A phenylalanine near the C-terminus of the toxin CcdB sat in the middle of the site for this nanobody, with side chains from CDR1, CDR2, CDR3 and the framework gathered around it. All the structures and binding outcomes here were computed by a prediction model, and none was measured.

Target, CcdB from Alphaproteobacteria: MAVFSVHRIRQTAQRVVVLQYPGLDTGPALMVAPLYPAEAKLELEVVTPRVEIGGEAFLVATHLMAAVHRGDLGAAETSLAAYEYPIAKAINRLFFGI

Starting nanobody: QVQLVESGGGLVQAGGSLRLSCAASGYISSIIIMGWFRQAPGKEREGVAAMIGNGIITLYADSVKGRFTISRDKGKNTVYLQMDSLKPEDTATYYCAALVAVSRGSRSKQWGQGTQVTVSS

This is the structural model for those sequences.
Amino acid sequence: MAVFSVHRIRQTAQRVVVLQYPGLDTGPALMVAPLYPAEAKLELEVVTPRVEIGGEAFLVATHLMAAVHRGDLGAAETSLAAYEYPIAKAINRLFFGI
Amino acid sequence: QVQLVESGGGLVQAGGSLRLSCAASGYISSIIIMGWFRQAPGKEREGVAAMIGNGIITLYADSVKGRFTISRDKGKNTVYLQMDSLKPEDTATYYCAALVAVSRGSRSKQWGQGTQVTVSS
Repeated sequence: MAVFSVHRIRQTAQRVVVLQYPGLDTGPALMVAPLYPAEAKLELEVVTPRVEIGGEAFLVATHLMAAVHRGDLGAAETSLAAYEYPIAKAINRLFFGI
Repeated sequence: QVQLVESGGGLVQAGGSLRLSCAASGYISSIIIMGWFRQAPGKEREGVAAMIGNGIITLYADSVKGRFTISRDKGKNTVYLQMDSLKPEDTATYYCAALVAVSRGSRSKQWGQGTQVTVSS
């Protein structure tokens, strides 16, 4: 399971992106951010970067990051590695306040 | 319920190097981001470097790029800041910080006590 991989939560089908490298020292839980269809009312400056999956626009809700168990994730559907820069910028805003 | 303990600060001449360590303990599986801030006397605390998880994403302040490197021990919950080519303007108290998930989307930033770095000319 790779950083920036997109999965669905098995129980809800909610799309999430993995933001934590699933290697050593993470235990059974992974840090993920939910993906929502892009809507103006959900968009926050910088912290909800816009991405495309299958020609549809989604928001990466980094401010709603949460731990999920590895077993709650379905198979990887795609990767958002191409969006590393805007996702890192969002995390920079959350952590450093810039 | 994460504790952060910094070490490795000290006095060094300009052009020298130091390595800071930050050991995390407690509920470490909740850590989203670890990183370093610094605060010089009379100035606001500023971000220096950060990493997500095991270091796939690293971020640096422009003033330290190419001179400072953030890293992490494999299998341990210790983050390092390697500081090379130190300048007097790098003099500050350096704080380890962690962004921690607490519950239901809540997040908290946890701070260490700080370690002093003094760079003499």

Numbering runs sequentially along each chain, not by an antibody scheme. That phenylalanine was CcdB's helical Phe95, contacted at the outset by the binder's Ile33, Phe37, Ala50, Ala97, Leu99 and Lys109. Each mutant was built on and compared with the best design so far, the working design.

## Mutant 1: positions 56 and 57

With Ile56 to Trp and Ile57 to Leu in CDR2, the binder was predicted to perform worse than the starting design. Ile56 had rested on the target's Tyr21, while Ile57 only grazed its Phe4. The mutant could not be placed reliably. Tryptophan may have been too bulky, but the substitutions were not tested separately.

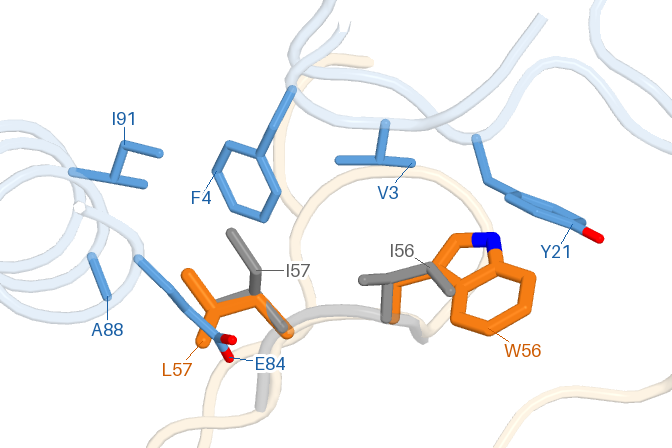
Ile56 to Trp and Ile57 to Leu overlaid on the earlier pose near CcdB's Phe4 and Tyr21, with old side chains gray, new ones orange and target residues blue. Here and below, any dashes link polar atoms that lie close in one sampled model; a bond that most other predictions lack is treated as absent in the text.

## Mutant 2: positions 59 and 109

Leu59 to Thr with Lys109 to Leu was predicted to be detrimental to binding. Leu59 in CDR2 had leaned on the target's Asn92, and Lys109 in CDR3 had hydrogen-bonded to its Phe95 backbone. No dependable pose emerged. A leucine side chain cannot make that bond, though shortening residue 59 may also have mattered.

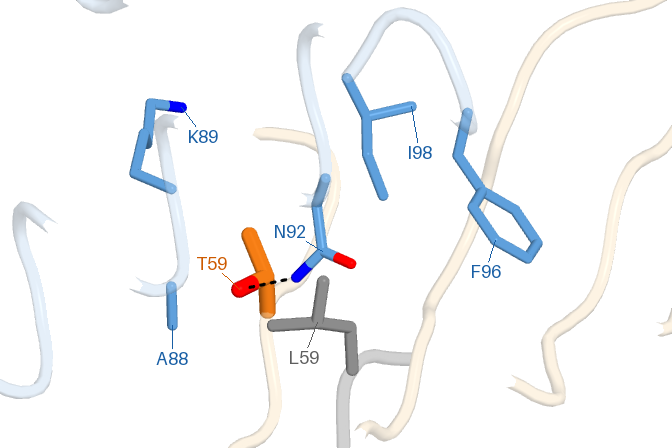
Leu59 to Thr near CcdB's Ala88, Asn92 and Phe96.

## Mutant 3: position 56

With Ile56 to Thr, predicted affinity rose. Threonine kept the contact with the target's Tyr21, reached its Val3 and added a hydrogen bond to the Tyr21 backbone. The binder's Leu59 also picked up CcdB's Ala88. Threonine is branched like isoleucine but carries a hydroxyl, which probably suited the accessible loop backbone. This became the working design.

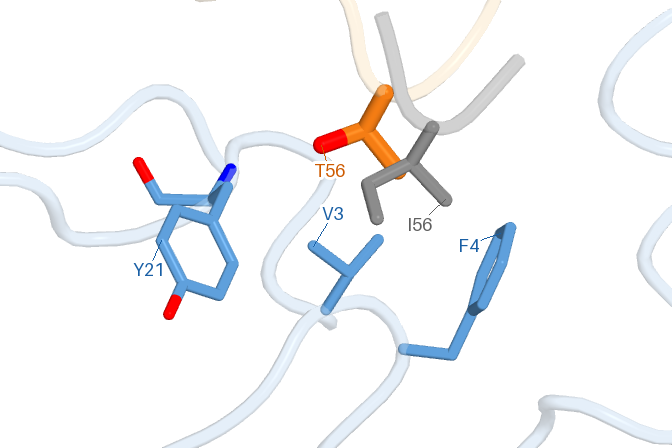
Ile56 to Thr beside CcdB's Val3, Phe4 and Tyr21.

## Mutant 4: position 52

Ile52 to Thr was predicted to reduce affinity relative to the working design. This CDR2 isoleucine had sat against the target's Ile91, and without it the binding mode became uncertain. The same swap that helped at 56 here put a hydroxyl by a hydrocarbon side chain, presumably with no partner to repay the loss of water.

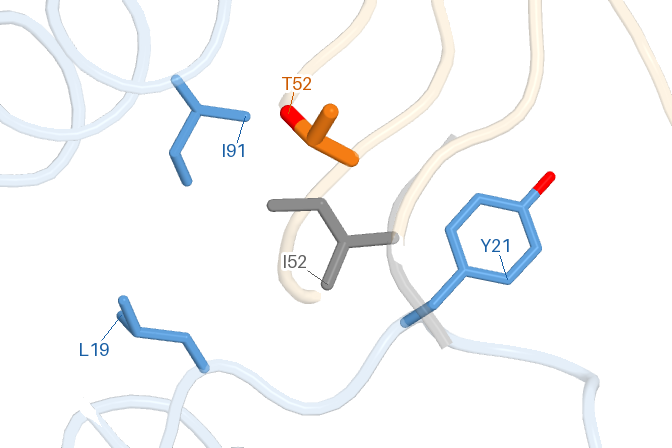
Ile52 to Thr near CcdB's Leu19, Tyr21 and Ile91.

## Mutant 5: position 35

The Gly35 to Phe mutant performed far worse than the working design in the prediction. Gly35 in CDR1 had just brushed the target's Phe95, and the mutant found no convincing placement. The space over this glycine may be room that the target's ring needs.

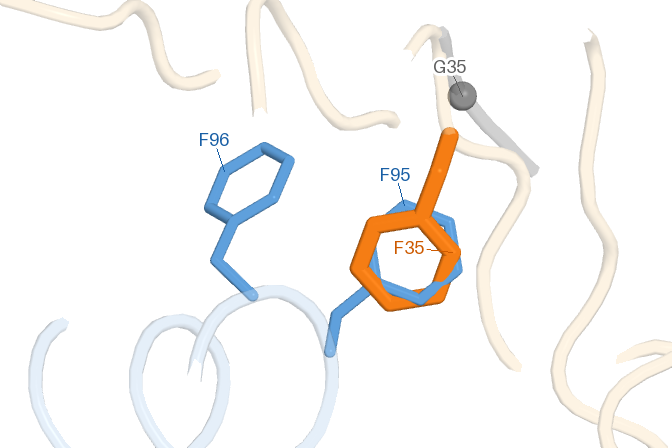
Gly35 to Phe overlaid on the earlier pose by CcdB's Phe95 and Phe96.

## Mutant 6: positions 33 and 52

Ile33 to Tyr with Ile52 to Trp was computed to be highly detrimental. Both isoleucines had touched the target's Ile91, and Ile33 in CDR1 also met its Phe95. The complex could no longer be modelled with confidence. Two large rings probably overfilled this patch, although their separate effects are unknown.

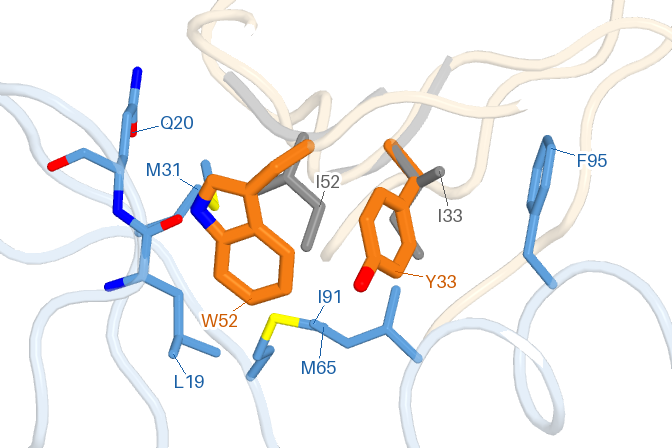
Ile33 to Tyr and Ile52 to Trp overlaid on the earlier pose around CcdB's Met65, Ile91 and Phe95.

## Mutant 7: position 33

With Ile33 to Trp alone, predicted affinity fell sharply. Isoleucine's fit against the target's Ile91 and Phe95 gave way to an unresolved pose. Tryptophan is hydrophobic too, so size and shape were the likely problem.

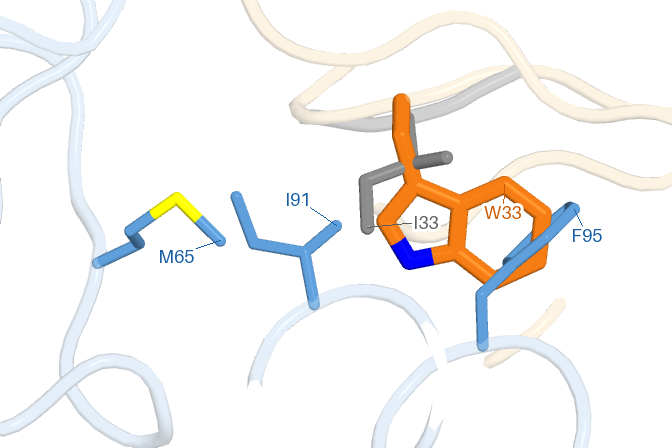
Ile33 to Trp overlaid on the earlier pose among CcdB's Met65, Ile91 and Phe95.

## Mutant 8: positions 35 and 101

Gly35 to Ile with Ala101 to Leu was predicted to reduce affinity greatly, and gave no trustworthy pose. Ala101 in CDR3 had made no lasting contact, whereas Gly35 lay at the edge of the target's Phe95. Crowding at 35 would agree with mutant 5, but Leu101 cannot be ruled out.

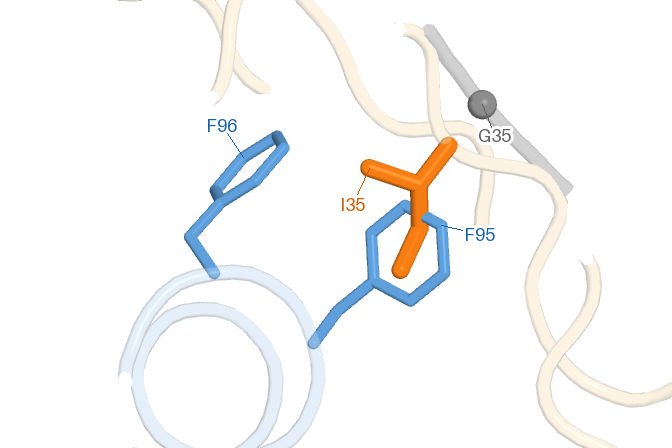
Gly35 to Ile overlaid on the earlier pose next to CcdB's Phe95 and Phe96.

## Mutant 9: positions 31 and 53

The mutant carrying Ile31 to Ala and Gly53 to Leu was predicted to do far worse than the working design. Ile31 in CDR1 had only skimmed the target's Met31, as had Gly53 in CDR2 its Gln20. Such faint contacts do not explain why the pose became unreliable.

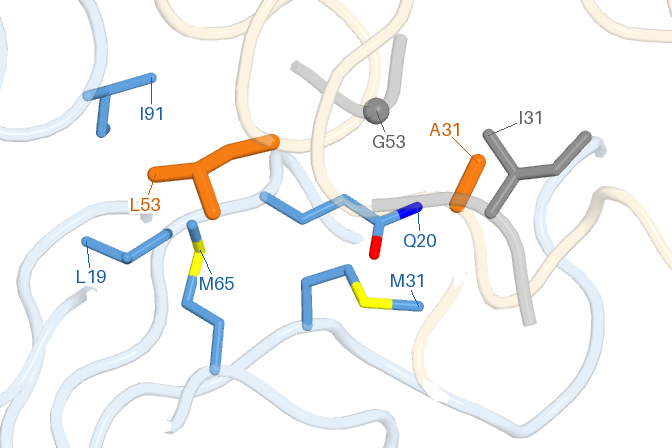
Ile31 to Ala and Gly53 to Leu overlaid on the earlier pose near CcdB's Gln20 and Met31.

## Mutant 10: position 109

For predicted binding, Lys109 to Asp was severely detrimental. Lysine had hydrogen-bonded to the target's Phe95 backbone, and the mutant had no well-defined placement. Carbonyls at the end of a helix welcome a positive donor, so a short, negative side chain was probably a poor match. Leucine, tried in mutant 2, likewise offered no donor.

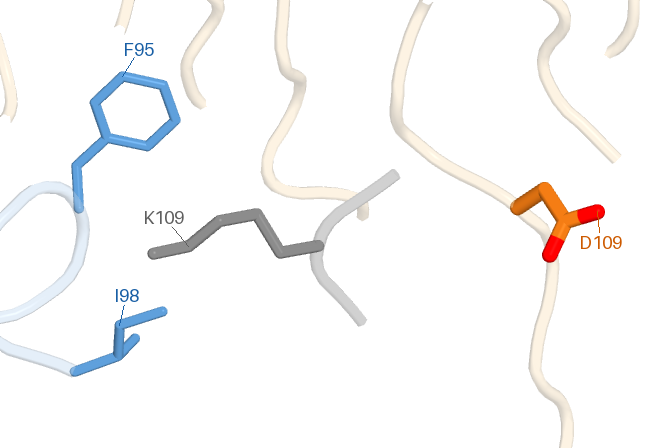
Lys109 to Asp overlaid on the earlier pose beside CcdB's Phe95 and Ile98.

## Mutant 11: positions 52 and 105

With Ile52 to Val and Gly105 to Thr, modelled affinity rose. Val52 held on to the target's Ile91 and added its Met31. In CDR3, Thr105 settled against CcdB's Leu64, which glycine had hardly reached, and the binder's Asn54 gained contact with CcdB's Gln20. Valine is about threonine's size but nonpolar, which suggests polarity was the trouble in mutant 4. Either substitution could have supplied the gain, and both were kept.

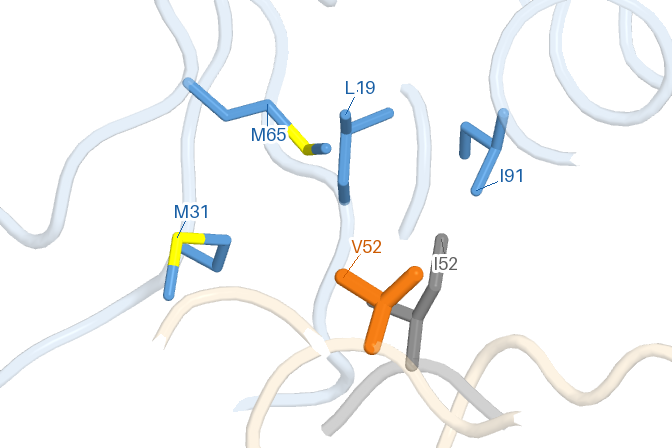
Ile52 to Val among CcdB's Leu19, Met31, Met65 and Ile91.

## Mutant 12: positions 35 and 54

Gly35 to Phe with Asn54 to Val was predicted to weaken binding greatly. Asn54 in CDR2 had lain against the target's Gln20 and Leu24, with Gly35 close to its Phe95. No credible complex resulted. Phe35 had already been very damaging alone, so little can be inferred about valine.

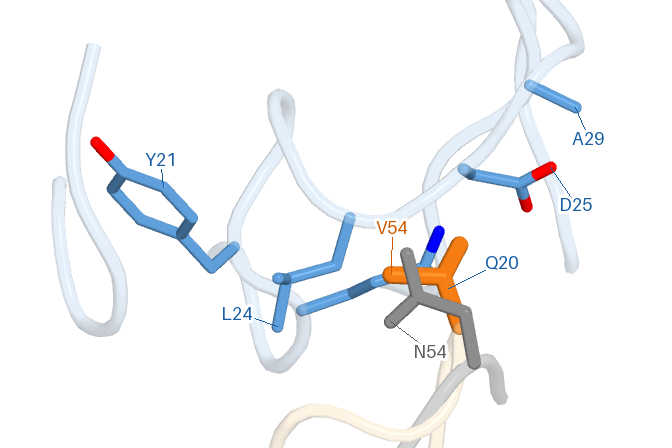
Asn54 to Val overlaid on the earlier pose near CcdB's Gln20, Tyr21 and Leu24.

## Mutant 13: position 107

The Arg107 to Tyr mutant was computed to perform far worse than the working design. This CDR3 arginine had lain along the target's Leu64 and hydrogen-bonded to the backbone of Leu64 and Met65. With tyrosine the pose was in doubt. A rigid ring with one hydroxyl probably could not replace a flexible chain ending in several donors.

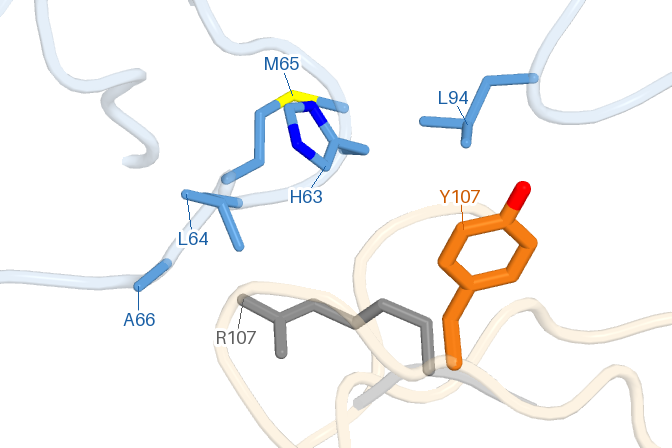
Arg107 to Tyr overlaid on the earlier pose by CcdB's His63, Leu64 and Met65.

## Mutant 14: positions 28 and 32

Ile28 to Thr with Ile32 to Leu, both in CDR1, was predicted to be beneficial. Residue 28 had no steady contact before or after. Leu32 retained the target's Met31 and Met65 and extended to its Ala66. That makes leucine's different branching the more visible explanation, though it was not isolated. Both entered the working design.

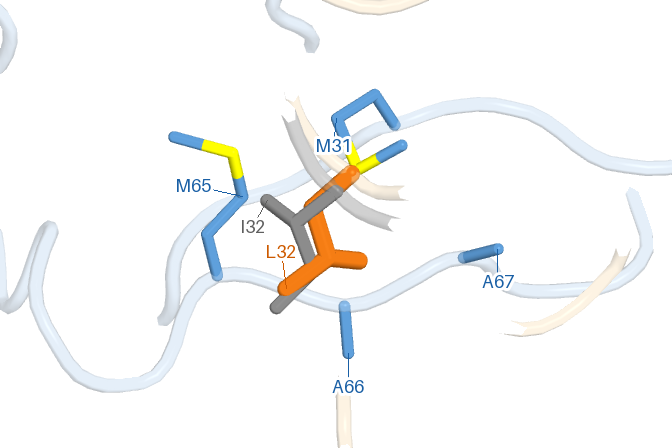
Ile32 to Leu beside CcdB's Met31, Met65 and Ala66.

## Mutant 15: position 58

With Thr58 to Ile, predicted affinity held about steady. Neither side chain at this CDR2 position engaged the target consistently, so the extra hydrophobicity presumably had nothing to bury against. Threonine stayed.

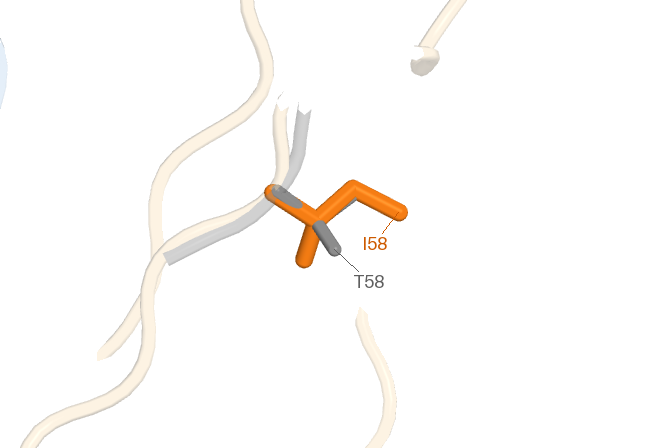
Thr58 to Ile, with no target residue close enough to draw.

## Mutant 16: positions 53 and 55

Gly53 to Ile with Gly55 to Ser was predicted to enhance affinity. Ser55 hydrogen-bonded to the target's Leu19 backbone, where glycine had made no steady contact, while Ile53 merely grazed its Met31. Between them, the binder's Asn54 gave up CcdB's Gln20 and a bond to its Tyr21 backbone, instead meeting its Ala29 and Leu30 and pairing backbone to backbone with its Met31. The binder's Leu32 lost the target's Ala66.

Replacing two glycines may have settled CDR2 against the target's strand, and both substitutions were carried forward. Evidently position 53 could hold a large side chain here, so bulk alone is a doubtful explanation for mutant 9.

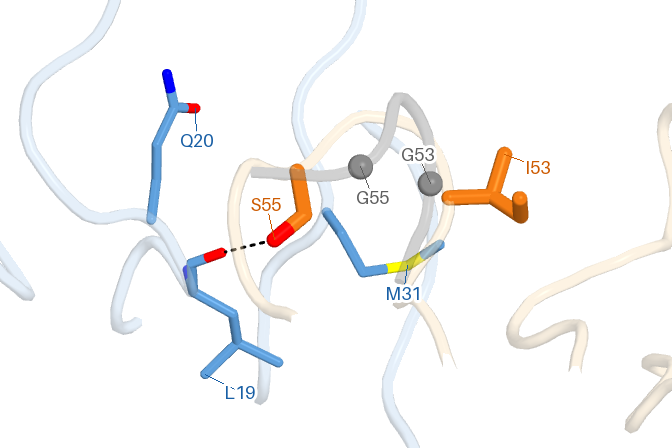
Gly53 to Ile and Gly55 to Ser near CcdB's Leu19, Gln20 and Met31, with the old binder overlaid on the new pose.

## Mutant 17: positions 56 and 97

With Thr56 to Glu and Ala97 to His, the binder was predicted to perform far worse than the working design. Thr56 had touched the target's Gln20 and bonded to its Tyr21 backbone, while Ala97 in CDR3 lightly met its Phe95. The mutant could not be positioned with any certainty. Losing the hydroxyl or crowding the phenylalanine could each account for that.

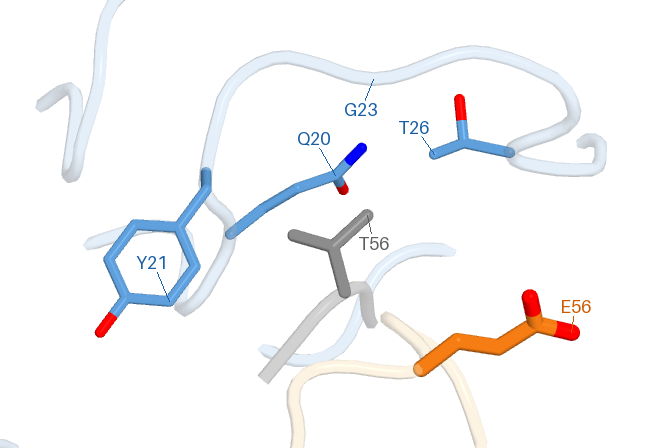
Thr56 to Glu overlaid on the earlier pose near CcdB's Gln20, Tyr21 and Thr26.

## Mutant 18: positions 33 and 35

Ile33 to Phe with Gly35 to Ser was strongly detrimental to predicted binding, leaving no reliable pose. Ile33 had fitted against the target's Met65 and Phe95, with Gly35 just reaching the latter. Both substitutions added volume by that ring, again suggesting crowding, though neither was tested alone.

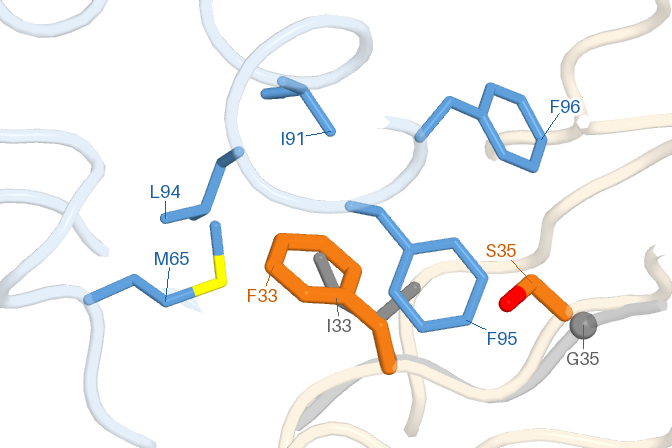
Ile33 to Phe and Gly35 to Ser overlaid on the earlier pose around CcdB's Met65, Phe95 and Phe96.

## Mutant 19: positions 31 and 107

With Ile31 to Thr and Arg107 to Ser, predicted affinity fell steeply. Thr31 skimmed the target's Met31 just as isoleucine had. Ser107 lost arginine's packing on CcdB's Leu64 and its bonds to the Leu64 and Met65 backbone, and the binder's Thr56 lost its bond to CcdB's Tyr21. Serine was probably too short, which fits the sensitivity of this position in mutant 13.

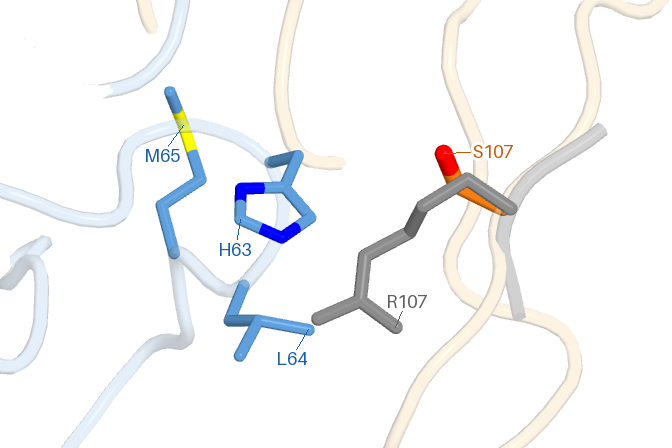
Arg107 to Ser beside CcdB's His63, Leu64 and Met65.

## The resulting design

The best design overall was mutant 16, which had a confidently modelled interface and was predicted to bind far better than the start. It carried Ile28 to Thr, Ile32 to Leu, Ile52 to Val, Gly53 to Ile, Gly55 to Ser, Ile56 to Thr and Gly105 to Thr.

Final nanobody: QVQLVESGGGLVQAGGSLRLSCAASGYTSSILIMGWFRQAPGKEREGVAAMVINSTITLYADSVKGRFTISRDKGKNTVYLQMDSLKPEDTATYYCAALVAVSRTSRSKQWGQGTQVTVSS

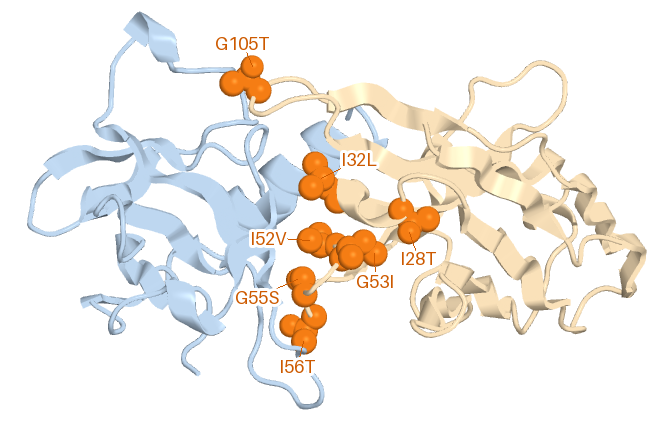
The whole final complex, with CcdB pale blue, the nanobody pale orange and the side chains that differ from the start as orange spheres.

The predictions favored a snug, nonpolar cradle for CcdB's Ile91, Phe95 and Phe96, formed by the binder's Ile33, Phe37, Ala50, Val52, Ile57, Leu59 and Leu99, with Gly35 left small. Alongside it, the binder's Leu32 covered the target's Met31 and Met65, and Thr105 met its Leu64.

Around that core, they favored hydrogen bonds to the target's backbone. In CDR2 this meant small hydroxyl side chains, Ser55 and Thr56, for CcdB's Leu19 and Tyr21, with Asn54 paired to its Met31. In CDR3 it meant long, positive donors, Arg107 for CcdB's Leu64 and Met65 and Lys109 for its Phe95. On these predictions, the things to avoid are aromatic bulk at binder positions 33 and 35, a polar side chain at 52, and giving up the donors at 107 and 109.